# Reading a Nanobody Interface, One Mutation at a Time

The target is a putative lipoprotein from the bacterium Laribacter hongkongensis, and the sequence used here may be one domain of it. The binder is a nanobody, a single antibody domain of 113 residues. Structures and outcomes alike are computed from modelled interfaces, not measured by experiment, so whether any design really binds is unknown.

Target sequence: MPKNIKPVNFLPAILLAICAFHVQQAHALCTLACSCSVSVTSVAFGTYNVFSPTPLTGTGSVDVSCGGVAGLLVPYDIAISAGAYPQTGVSTRRMANGSNMMAYSLYTNATRSIIWGDGTEGSQKISDSLTLVLLGNVSRSYPVYGSIPAGQMLTPGSYSDTPTVTLTYY

Starting nanobody sequence: QVQLQESGGGLVQPGGSLRLSCAASGTISSIKEVGWYRQAPGKERELVASITSLGHTAYAESVEGRFTISRDNVKNTLYLQMNSLKPEDTAMYYCRDLRSTSWGQGTQVTVSS

The predicted pose of the binder on its target:
Amino acid sequence: MPKNIKPVNFLPAILLAICAFHVQQAHALCTLACSCSVSVTSVAFGTYNVFSPTPLTGTGSVDVSCGGVAGLLVPYDIAISAGAYPQTGVSTRRMANGSNMMAYSLYTNATRSIIWGDGTEGSQKISDSLTLVLLGNVSRSYPVYGSIPAGQMLTPGSYSDTPTVTLTYY
Amino acid sequence: QVQLQESGGGLVQPGGSLRLSCAASGTISSIKEVGWYRQAPGKERELVASITSLGHTAYAESVEGRFTISRDNVKNTLYLQMNSLKPEDTAMYYCRDLRSTSWGQGTQVTVSS
């Protein structure tokens, strides 16, 4: 006699991850009338699947905007802090859901091999420059390449971190 | 020394689009920063957009959101996609290594009202 087997419904666990940024500007050596600012777009990773064999990636941006004396070359550095929940620093960033921690990394490059940080723990700052124009600002955009390693056993919920982006211009 | 040659200019109506090309005689990705300048009649040349060897783009505020710079490293060609063109975009457009002191012949863009 065949047994009646009731199917078991599994609801997927939902883990949402976002890396938002605080912005900080540090004026160092711009003795001429120049002014730079930075704006950011969060790294929205989306849903993390704990069973996926591949990292979850996302992309945000850091945009630098400068104005002042036309023709002036304005050099600057862009650093990203370790965030609020690192194990050791910029190479061990974590997002939090309460006391639950999700490891993640931020990179300067699309192949995700160069940690974007403050120069510590093998990380690099972005060093670049802008040439100012006569009317209005000039802006440059830098993608922030994020990665959440596969194989983390995580409690469902919303994971976030808010590292500080610091622009230093000279 | 990489030589750069501009093309793709023309006459368009306001709100129209054009794509400018800049053909390089060598490896365009080796140029630390390459970009587009423009010069309207009676005005100084001004930087419009640039791209670094690492692919980071910069735009003057007057064109941001309307113009897109791009680079094809296989074809050794720099592009400027110009959308939502305005009469004030009328100028001779030049492609240049930002560290160079020389200028090409340029390509004329005319936006007639």

Numbering runs straight along each chain as shown, not by an antibody scheme.

The site on the target is mostly strand: Asp63, Ile126, Asp128, Leu130 and the run from Val138 to Pro143. Thr108, Gly136 and Asn137 add loop edges. Arg140 brings a positive charge to the middle of that run, with Tyr142 close by.

The starting nanobody meets this site mainly through its second binding loop, CDR2. Binder Glu33, in CDR1, forms a salt bridge with target Arg140. In CDR2, Ser50 hydrogen-bonds to Arg140, while Thr52, His56 and Ala58 rest against it, and His56 also touches target Tyr142. The backbones of binder Thr57 and Tyr59 pair with those of target Ser141 and Ser139. Just past the loop, framework residue Glu61 contacts target Gly136 and Asn137 and hydrogen-bonds to the Asn137 backbone.

Each round applies one or two mutations to the template, the best design so far. A mutation is carried forward only if the prediction improves.

## Round 1: histidine 56 to leucine

Problem: The mutation is histidine 56 to leucine, in CDR2. Can a greasy, flexible side chain replace a polar ring here?

Solution: Predicted binding is greatly reduced, and the template stays as it is. Histidine 56 lies against the target's Arg140 and Tyr142; with leucine, the model finds no dependable placement. A likely reason is that leucine lacks histidine's flat, polar ring.

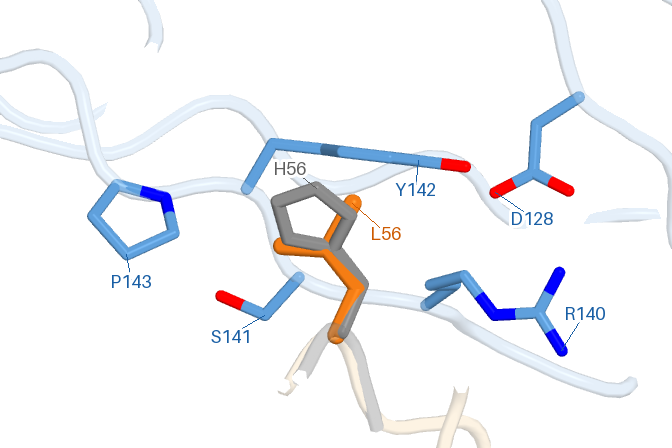
Histidine 56 to leucine laid onto the template's pose, with the old side chain gray, the new one orange, and target Asp128, Arg140, Ser141, Tyr142 and Pro143 blue. Dashes in these pictures mark polar contacts in a single prediction; the discussion ignores those that don't recur across predictions.

## Round 2: glutamate 33 to proline, tyrosine 59 to phenylalanine

Problem: Two mutations arrive together: glutamate 33 to proline in CDR1, and tyrosine 59 to phenylalanine in CDR2. Does the interface tolerate both?

Solution: The modelled interaction gets much weaker, so neither is kept. Glutamate 33 forms the salt bridge with target Arg140, and residue 59 pairs by backbone with target Ser139. Neither contact can be relied on in the new model. Proline carries no charge to offer Arg140, which probably contributes, but the pair can't be separated here.

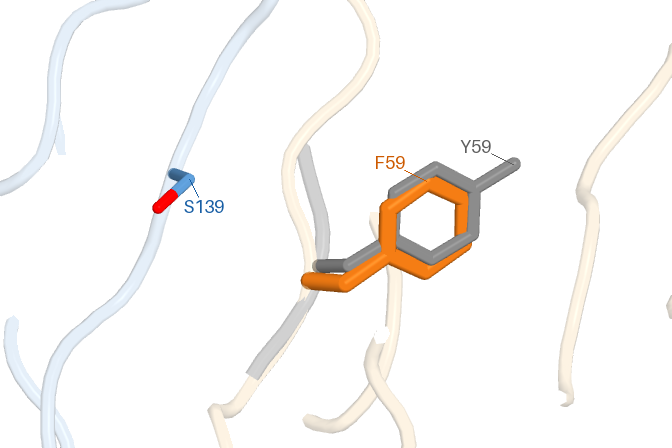
Tyrosine 59 to phenylalanine laid onto the template's pose, with target Ser139.

## Round 3: alanine 58 to aspartate

Problem: The mutation is alanine 58 to aspartate, in CDR2. Might a negative charge help near a positive target residue?

Solution: It doesn't; predicted binding falls sharply and the template is unchanged. Alanine 58 rests on target Arg140, and the aspartate version has no trustworthy pose. Opposite charge is evidently not enough in the model, perhaps because aspartate is bulkier and more polar than the small alanine it replaces.

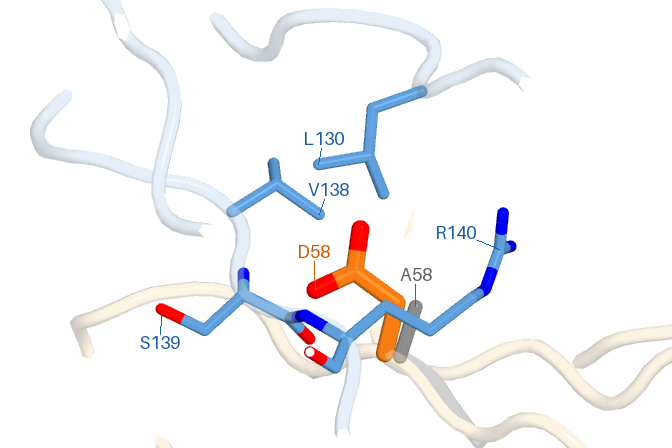
Alanine 58 to aspartate laid onto the template's pose, with target Leu130, Val138, Ser139 and Arg140.

## Round 4: leucine at position 33

Problem: Here glutamate 33 to leucine is tested alone in CDR1. How much does the acidic side chain matter?

Solution: The modelled interaction gets weaker, and glutamate stays in the template. The salt bridge with target Arg140 is gone. The nanobody settles in a different pose, where leucine 33 sits against target Pro75, Ser127 and Asp128. Leucine can't pair with a positive charge, which plausibly explains the loss.

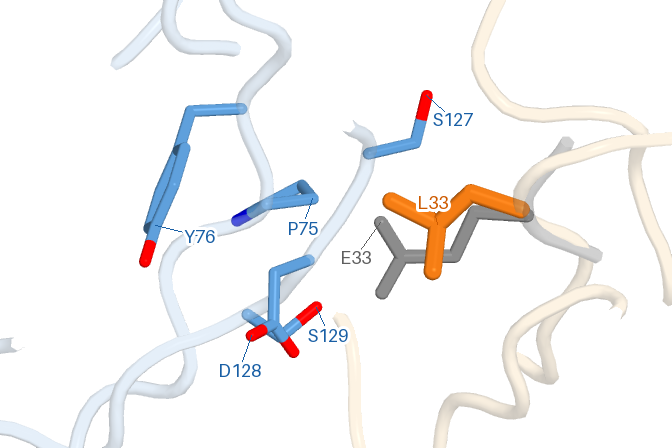
Glutamate 33 to leucine, the old binder laid onto the new pose, with target Pro75, Tyr76, Ser127, Asp128 and Ser129.

## Round 5: serine 50 to asparagine, threonine 57 to aspartate

Problem: Two CDR2 mutations are combined, serine 50 to asparagine and threonine 57 to aspartate. Are these polar replacements acceptable?

Solution: Predicted binding is greatly reduced, and both are dropped. Serine 50 hydrogen-bonds to target Arg140, and threonine 57 pairs through its backbone with target Ser141. The new model gives no reliable position for either replacement. Both new side chains remain polar, so polarity alone doesn't account for the result, and the contacts don't say which mutation does the harm.

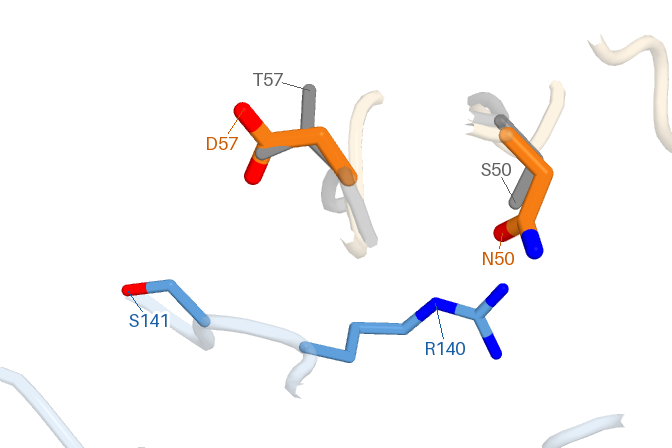
Threonine 57 to aspartate and serine 50 to asparagine laid onto the template's pose, with target Arg140 and Ser141.

## Round 6: serine 50 to glycine, threonine 57 to valine

Problem: The same two CDR2 positions change again, with serine 50 to glycine and threonine 57 to valine. What if both lose their hydroxyl groups?

Solution: The modelled interaction is far weaker, and the template stands. The serine 50 hydrogen bond to target Arg140 and the backbone pairing of residue 57 with target Ser141 both lose their confident model. Glycine has no side chain to reach Arg140, which may be part of the cause; valine's share remains unknown.

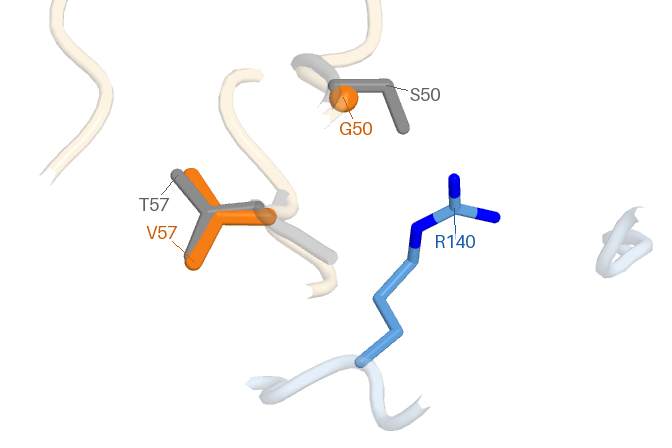
Threonine 57 to valine and serine 50 to glycine laid onto the template's pose, with target Arg140.

## Round 7: threonine 57 to tyrosine, tyrosine 59 to leucine

Problem: In CDR2, threonine 57 to tyrosine adds a ring while tyrosine 59 to leucine removes one. Can the aromatic group move along the loop?

Solution: Not according to the model: predicted binding drops heavily, and neither mutation is carried forward. Residues 57 and 59 pair by backbone with target Ser141 and Ser139, and neither pairing survives with any certainty. Tyrosine's extra bulk at 57 or the lost ring at 59 could be responsible, and this round can't choose between them.

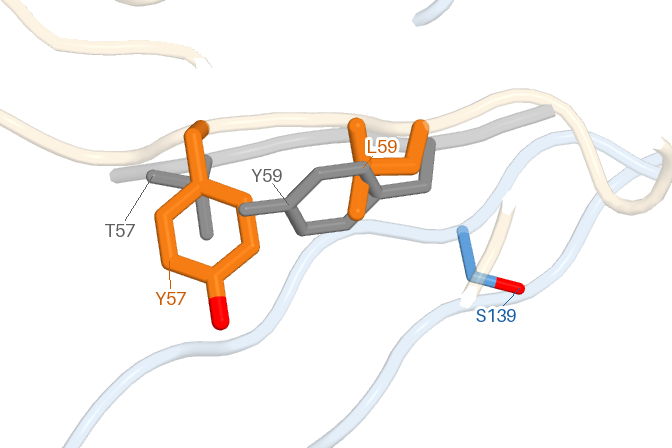
Tyrosine 59 to leucine and threonine 57 to tyrosine, with target Ser139.

## Round 8: proline at position 33

Problem: Glutamate 33 to proline, seen earlier in a pair, is now made alone in CDR1. Is it harmful by itself?

Solution: Yes, the modelled interaction becomes much weaker, and glutamate remains. Its salt bridge with target Arg140 disappears, and the binder shifts to another pose with proline 33 against target Ser127 and Asp128. As with leucine, the missing negative charge is the probable cause.

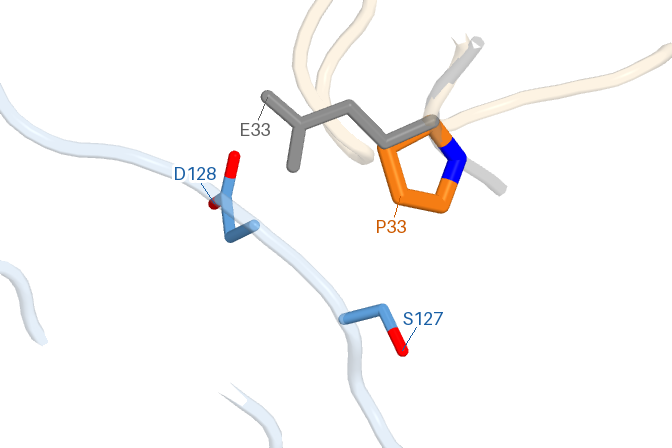
Glutamate 33 to proline, the old binder laid onto the new pose, with target Ser127 and Asp128.

## Round 9: threonine 57 to phenylalanine, alanine 58 to proline

Problem: Neighbouring CDR2 residues change together, threonine 57 to phenylalanine and alanine 58 to proline. Is there room for more bulk?

Solution: Predicted binding is strongly reduced, leaving the template as before. The originals supply a backbone pairing with target Ser141 and a small contact with target Arg140. The model can no longer place either residue with assurance. Both replacements are larger than what they replace, a plausible source of trouble, though their effects aren't separated.

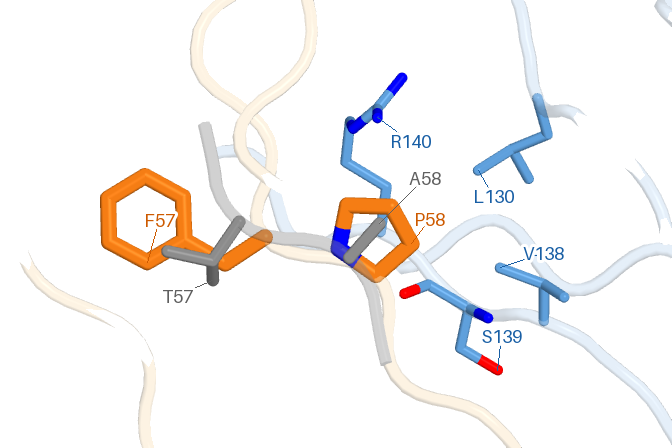
Alanine 58 to proline and threonine 57 to phenylalanine laid onto the template's pose, with target Leu130, Val138, Ser139 and Arg140.

## Round 10: alanine 58 to glycine

Problem: The mutation is alanine 58 to glycine, in CDR2. Does removing a single methyl group matter?

Solution: It matters a great deal in the prediction: the interaction is far weaker, and alanine stays. Alanine 58 touches target Arg140, while the glycine version yields no convincing pose. Glycine has no side chain to make that contact, which may be why even this small change is costly.

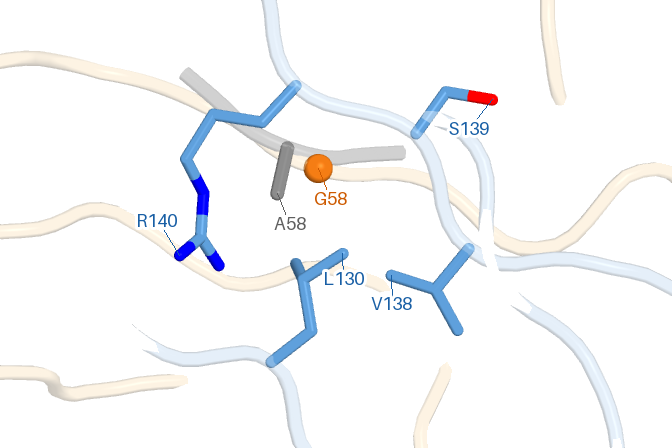
Alanine 58 to glycine, with target Leu130, Val138, Ser139 and Arg140.

## Round 11: isoleucine 28 to leucine

Problem: The mutation is isoleucine 28 to leucine, in CDR1. What does a swap between similar greasy residues do?

Solution: Predicted binding is essentially unchanged, so the template keeps isoleucine. Neither side chain has a steady contact with the target. With similar size and polarity and no partner, little difference is expected.

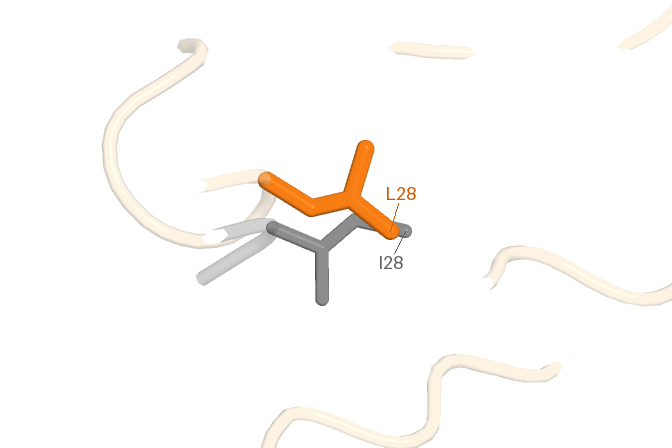
Isoleucine 28 to leucine, with no target residue close enough to be drawn.

## Round 12: threonine 52 to tryptophan, histidine 56 to leucine

Problem: In CDR2, threonine 52 to tryptophan is combined with histidine 56 to leucine. Can a large ring at 52 make up for losing one at 56?

Solution: There is no sign of it; the modelled interaction is much weaker, and both mutations are discarded. Threonine 52 rests on target Arg140, and histidine 56 on target Arg140 and Tyr142, but the new arrangement is unresolved. Leucine 56 alone already does comparable harm, so tryptophan's own effect stays hidden.

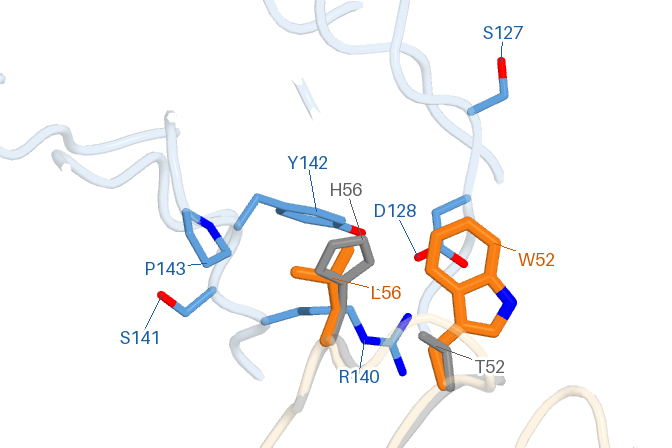
Histidine 56 to leucine and threonine 52 to tryptophan laid onto the template's pose, with target Ser127, Asp128, Arg140, Ser141, Tyr142 and Pro143.

## Round 13: threonine 57 to alanine

Problem: The mutation is threonine 57 to alanine, in CDR2. What happens when this side chain gets smaller?

Solution: Predicted binding is improved, and alanine 57 enters the template. The backbone pairing with target Ser141 gives way to light contact with target Ser139, Arg140 and Ser141. Nearby, the backbone of histidine 56 gains a hydrogen bond to target Arg140, while threonine 52 loses its contact there. Perhaps the smaller side chain eases this rearrangement.

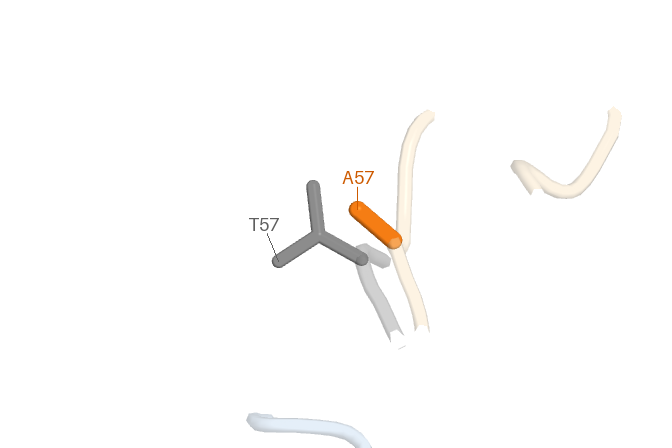
Threonine 57 to alanine, with no target residue close enough to be drawn.

## Round 14: histidine 56 to tyrosine, tyrosine 59 to tryptophan

Problem: Two CDR2 rings are exchanged for larger ones, histidine 56 to tyrosine and tyrosine 59 to tryptophan. Can the target use the extra surface?

Solution: The modelled interaction gets stronger, and both mutations join the template. Tyrosine 56 keeps contact with target Arg140 and Tyr142 and adds Pro143, though the residue 56 backbone hydrogen bond to Arg140 is lost. Tryptophan 59 keeps the backbone pairing with target Ser139 and now also lies against Ser139, Arg140 and Ser141. Broader aromatic surface is the likely benefit, but the two shares aren't known.

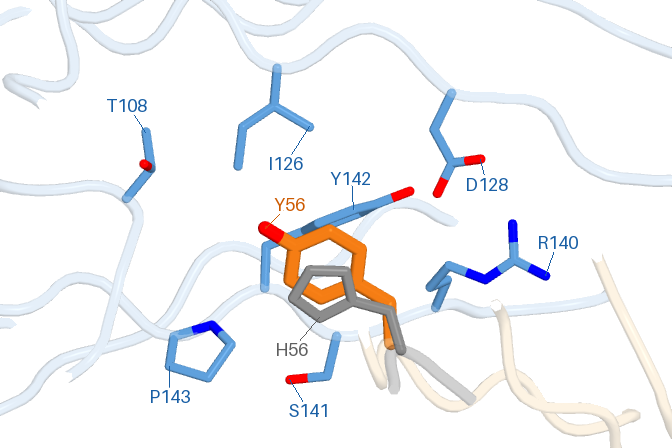
Histidine 56 to tyrosine, with target Thr108, Ile126, Asp128, Arg140, Ser141, Tyr142 and Pro143.

## Round 15: threonine 52 to aspartate, tryptophan 59 to tyrosine

Problem: In CDR2, threonine 52 to aspartate adds a charge, and tryptophan 59 to tyrosine restores the earlier ring. Does the template accept both?

Solution: Predicted binding is greatly reduced, and the template is kept. Threonine 52 only grazes target Asp128 and Arg140, whereas tryptophan 59 has broad contact around Arg140; the new model holds neither securely. Aspartate 52 may suffer from like charge near Asp128. Tyrosine 59 served in earlier templates, but its cost here is untested.

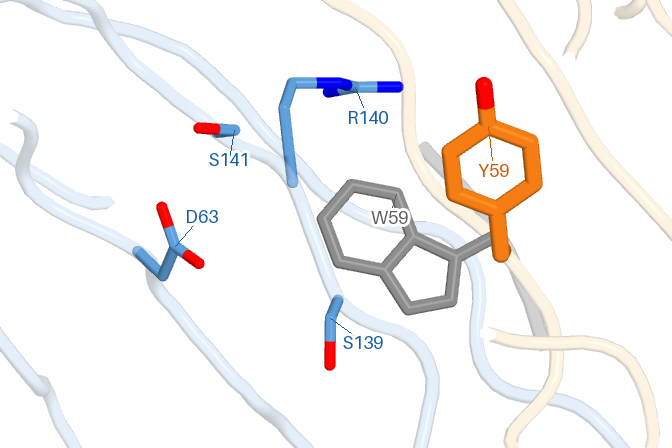
Tryptophan 59 to tyrosine laid onto the template's pose, with target Asp63, Ser139, Arg140 and Ser141.

## Round 16: alanine 57 to threonine, arginine 99 to aspartate

Problem: Alanine 57 to threonine reverses an earlier change in CDR2, while arginine 99 to aspartate flips a charge in CDR3. What does the combination do?

Solution: Predicted binding is improved again, and both mutations are carried forward. Residue 57 pairs by backbone with target Ser141 before and after. Residue 99 has no steady target contact in either form, and serine 50 even loses its hydrogen bond to target Arg140. The contacts therefore don't explain the gain, nor show which mutation brings it.

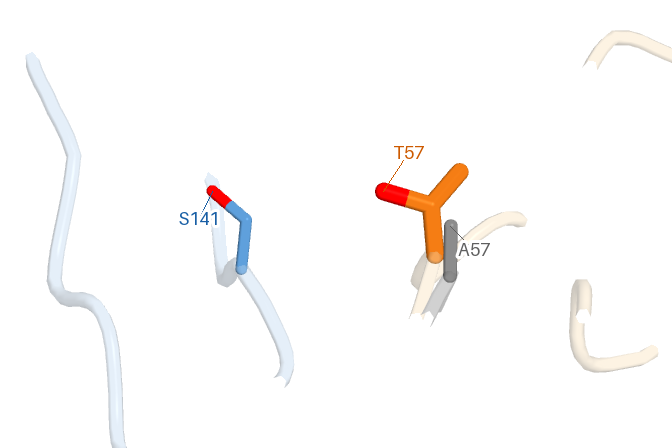
Alanine 57 to threonine, with target Ser141.

## Round 17: tyrosine 56 to phenylalanine, tryptophan 59 to phenylalanine

Problem: Both large CDR2 rings become phenylalanine, at positions 56 and 59. Is any aromatic residue good enough?

Solution: The modelled interaction becomes far weaker, and the template keeps tyrosine and tryptophan. Phenylalanine 56 still touches target Arg140, Tyr142 and Pro143. Phenylalanine 59 keeps the backbone pairing with target Ser139 but loses the side-chain contact with Ser139, Arg140 and Ser141. The smaller ring at 59 is a reasonable suspect, although tyrosine 56 also loses its hydroxyl group.

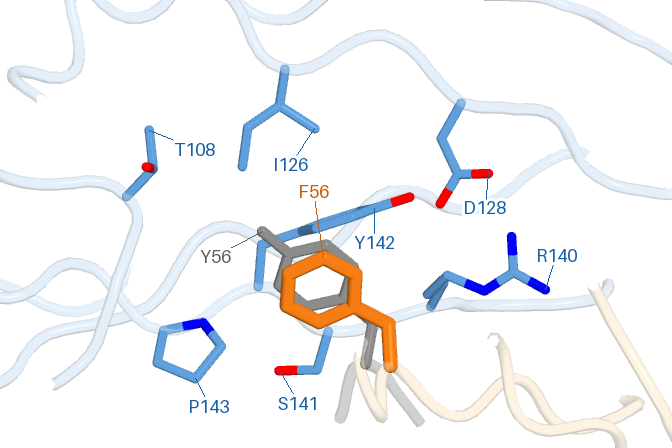
Tyrosine 56 to phenylalanine, with target Thr108, Ile126, Asp128, Arg140, Ser141, Tyr142 and Pro143.

## Round 18: serine 50 to arginine

Problem: The mutation is serine 50 to arginine, in CDR2. Can a long, charged side chain find a use here?

Solution: Predicted binding is sharply reduced, and serine remains. Serine 50 only brushes target Arg140, but arginine 50 places a second positive charge near it. Binder Leu47 gains contact with target Val133, which doesn't compensate. Repulsion between like charges is the probable reason.

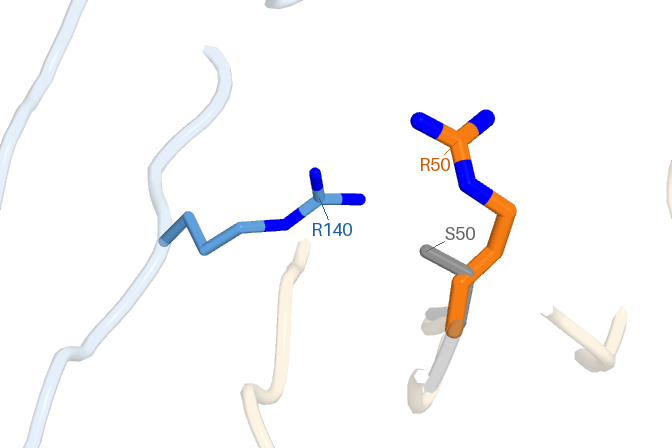
Serine 50 to arginine, with target Arg140.

## The final design

The best design is the template from Round 16. It differs from the start by tyrosine 56, tryptophan 59 and aspartate 99, and its predicted binding is far better.

Final nanobody sequence: QVQLQESGGGLVQPGGSLRLSCAASGTISSIKEVGWYRQAPGKERELVASITSLGYTAWAESVEGRFTISRDNVKNTLYLQMNSLKPEDTAMYYCRDLDSTSWGQGTQVTVSS

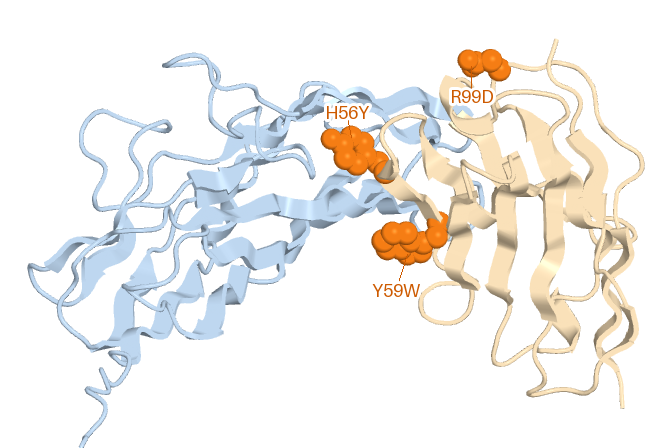
The whole final complex, target pale blue and binder pale orange, with the side chains that differ from the start as orange spheres.

## What this target wants from a binder

The predictions favor a binder built around the target's Arg140. Position 33 should carry a negative charge: glutamate keeps its salt bridge, while leucine and proline both lose it and shift the pose. Position 50 should avoid positive charge, and small, polar serine is the safest choice seen; asparagine and glycine fail only in pairs, so their own effects are uncertain.

Position 56 favors a ring with some polar character. Tyrosine, in the final design, reaches target Arg140, Tyr142 and Pro143, and leucine does badly alone. Position 59 favors a broad aromatic side chain, with tryptophan the best supported, though it arrived together with tyrosine 56. Phenylalanine at either position remains doubtful, since it was never tested alone.

Position 58 wants alanine: glycine and aspartate each cost a great deal. Position 57 is less settled. Alanine helps in one template, and threonine returns alongside aspartate 99 in a better one, while larger or charged residues appear only in failing pairs. Its backbone pairing with target Ser141, like that of 59 with Ser139, is worth preserving. Glu61 holds the target's Gly136 and Asn137 throughout and was never varied, so keeping it is the cautious choice.

Aspartate 99 accompanies a gain that its contacts don't explain, so it deserves a test of its own.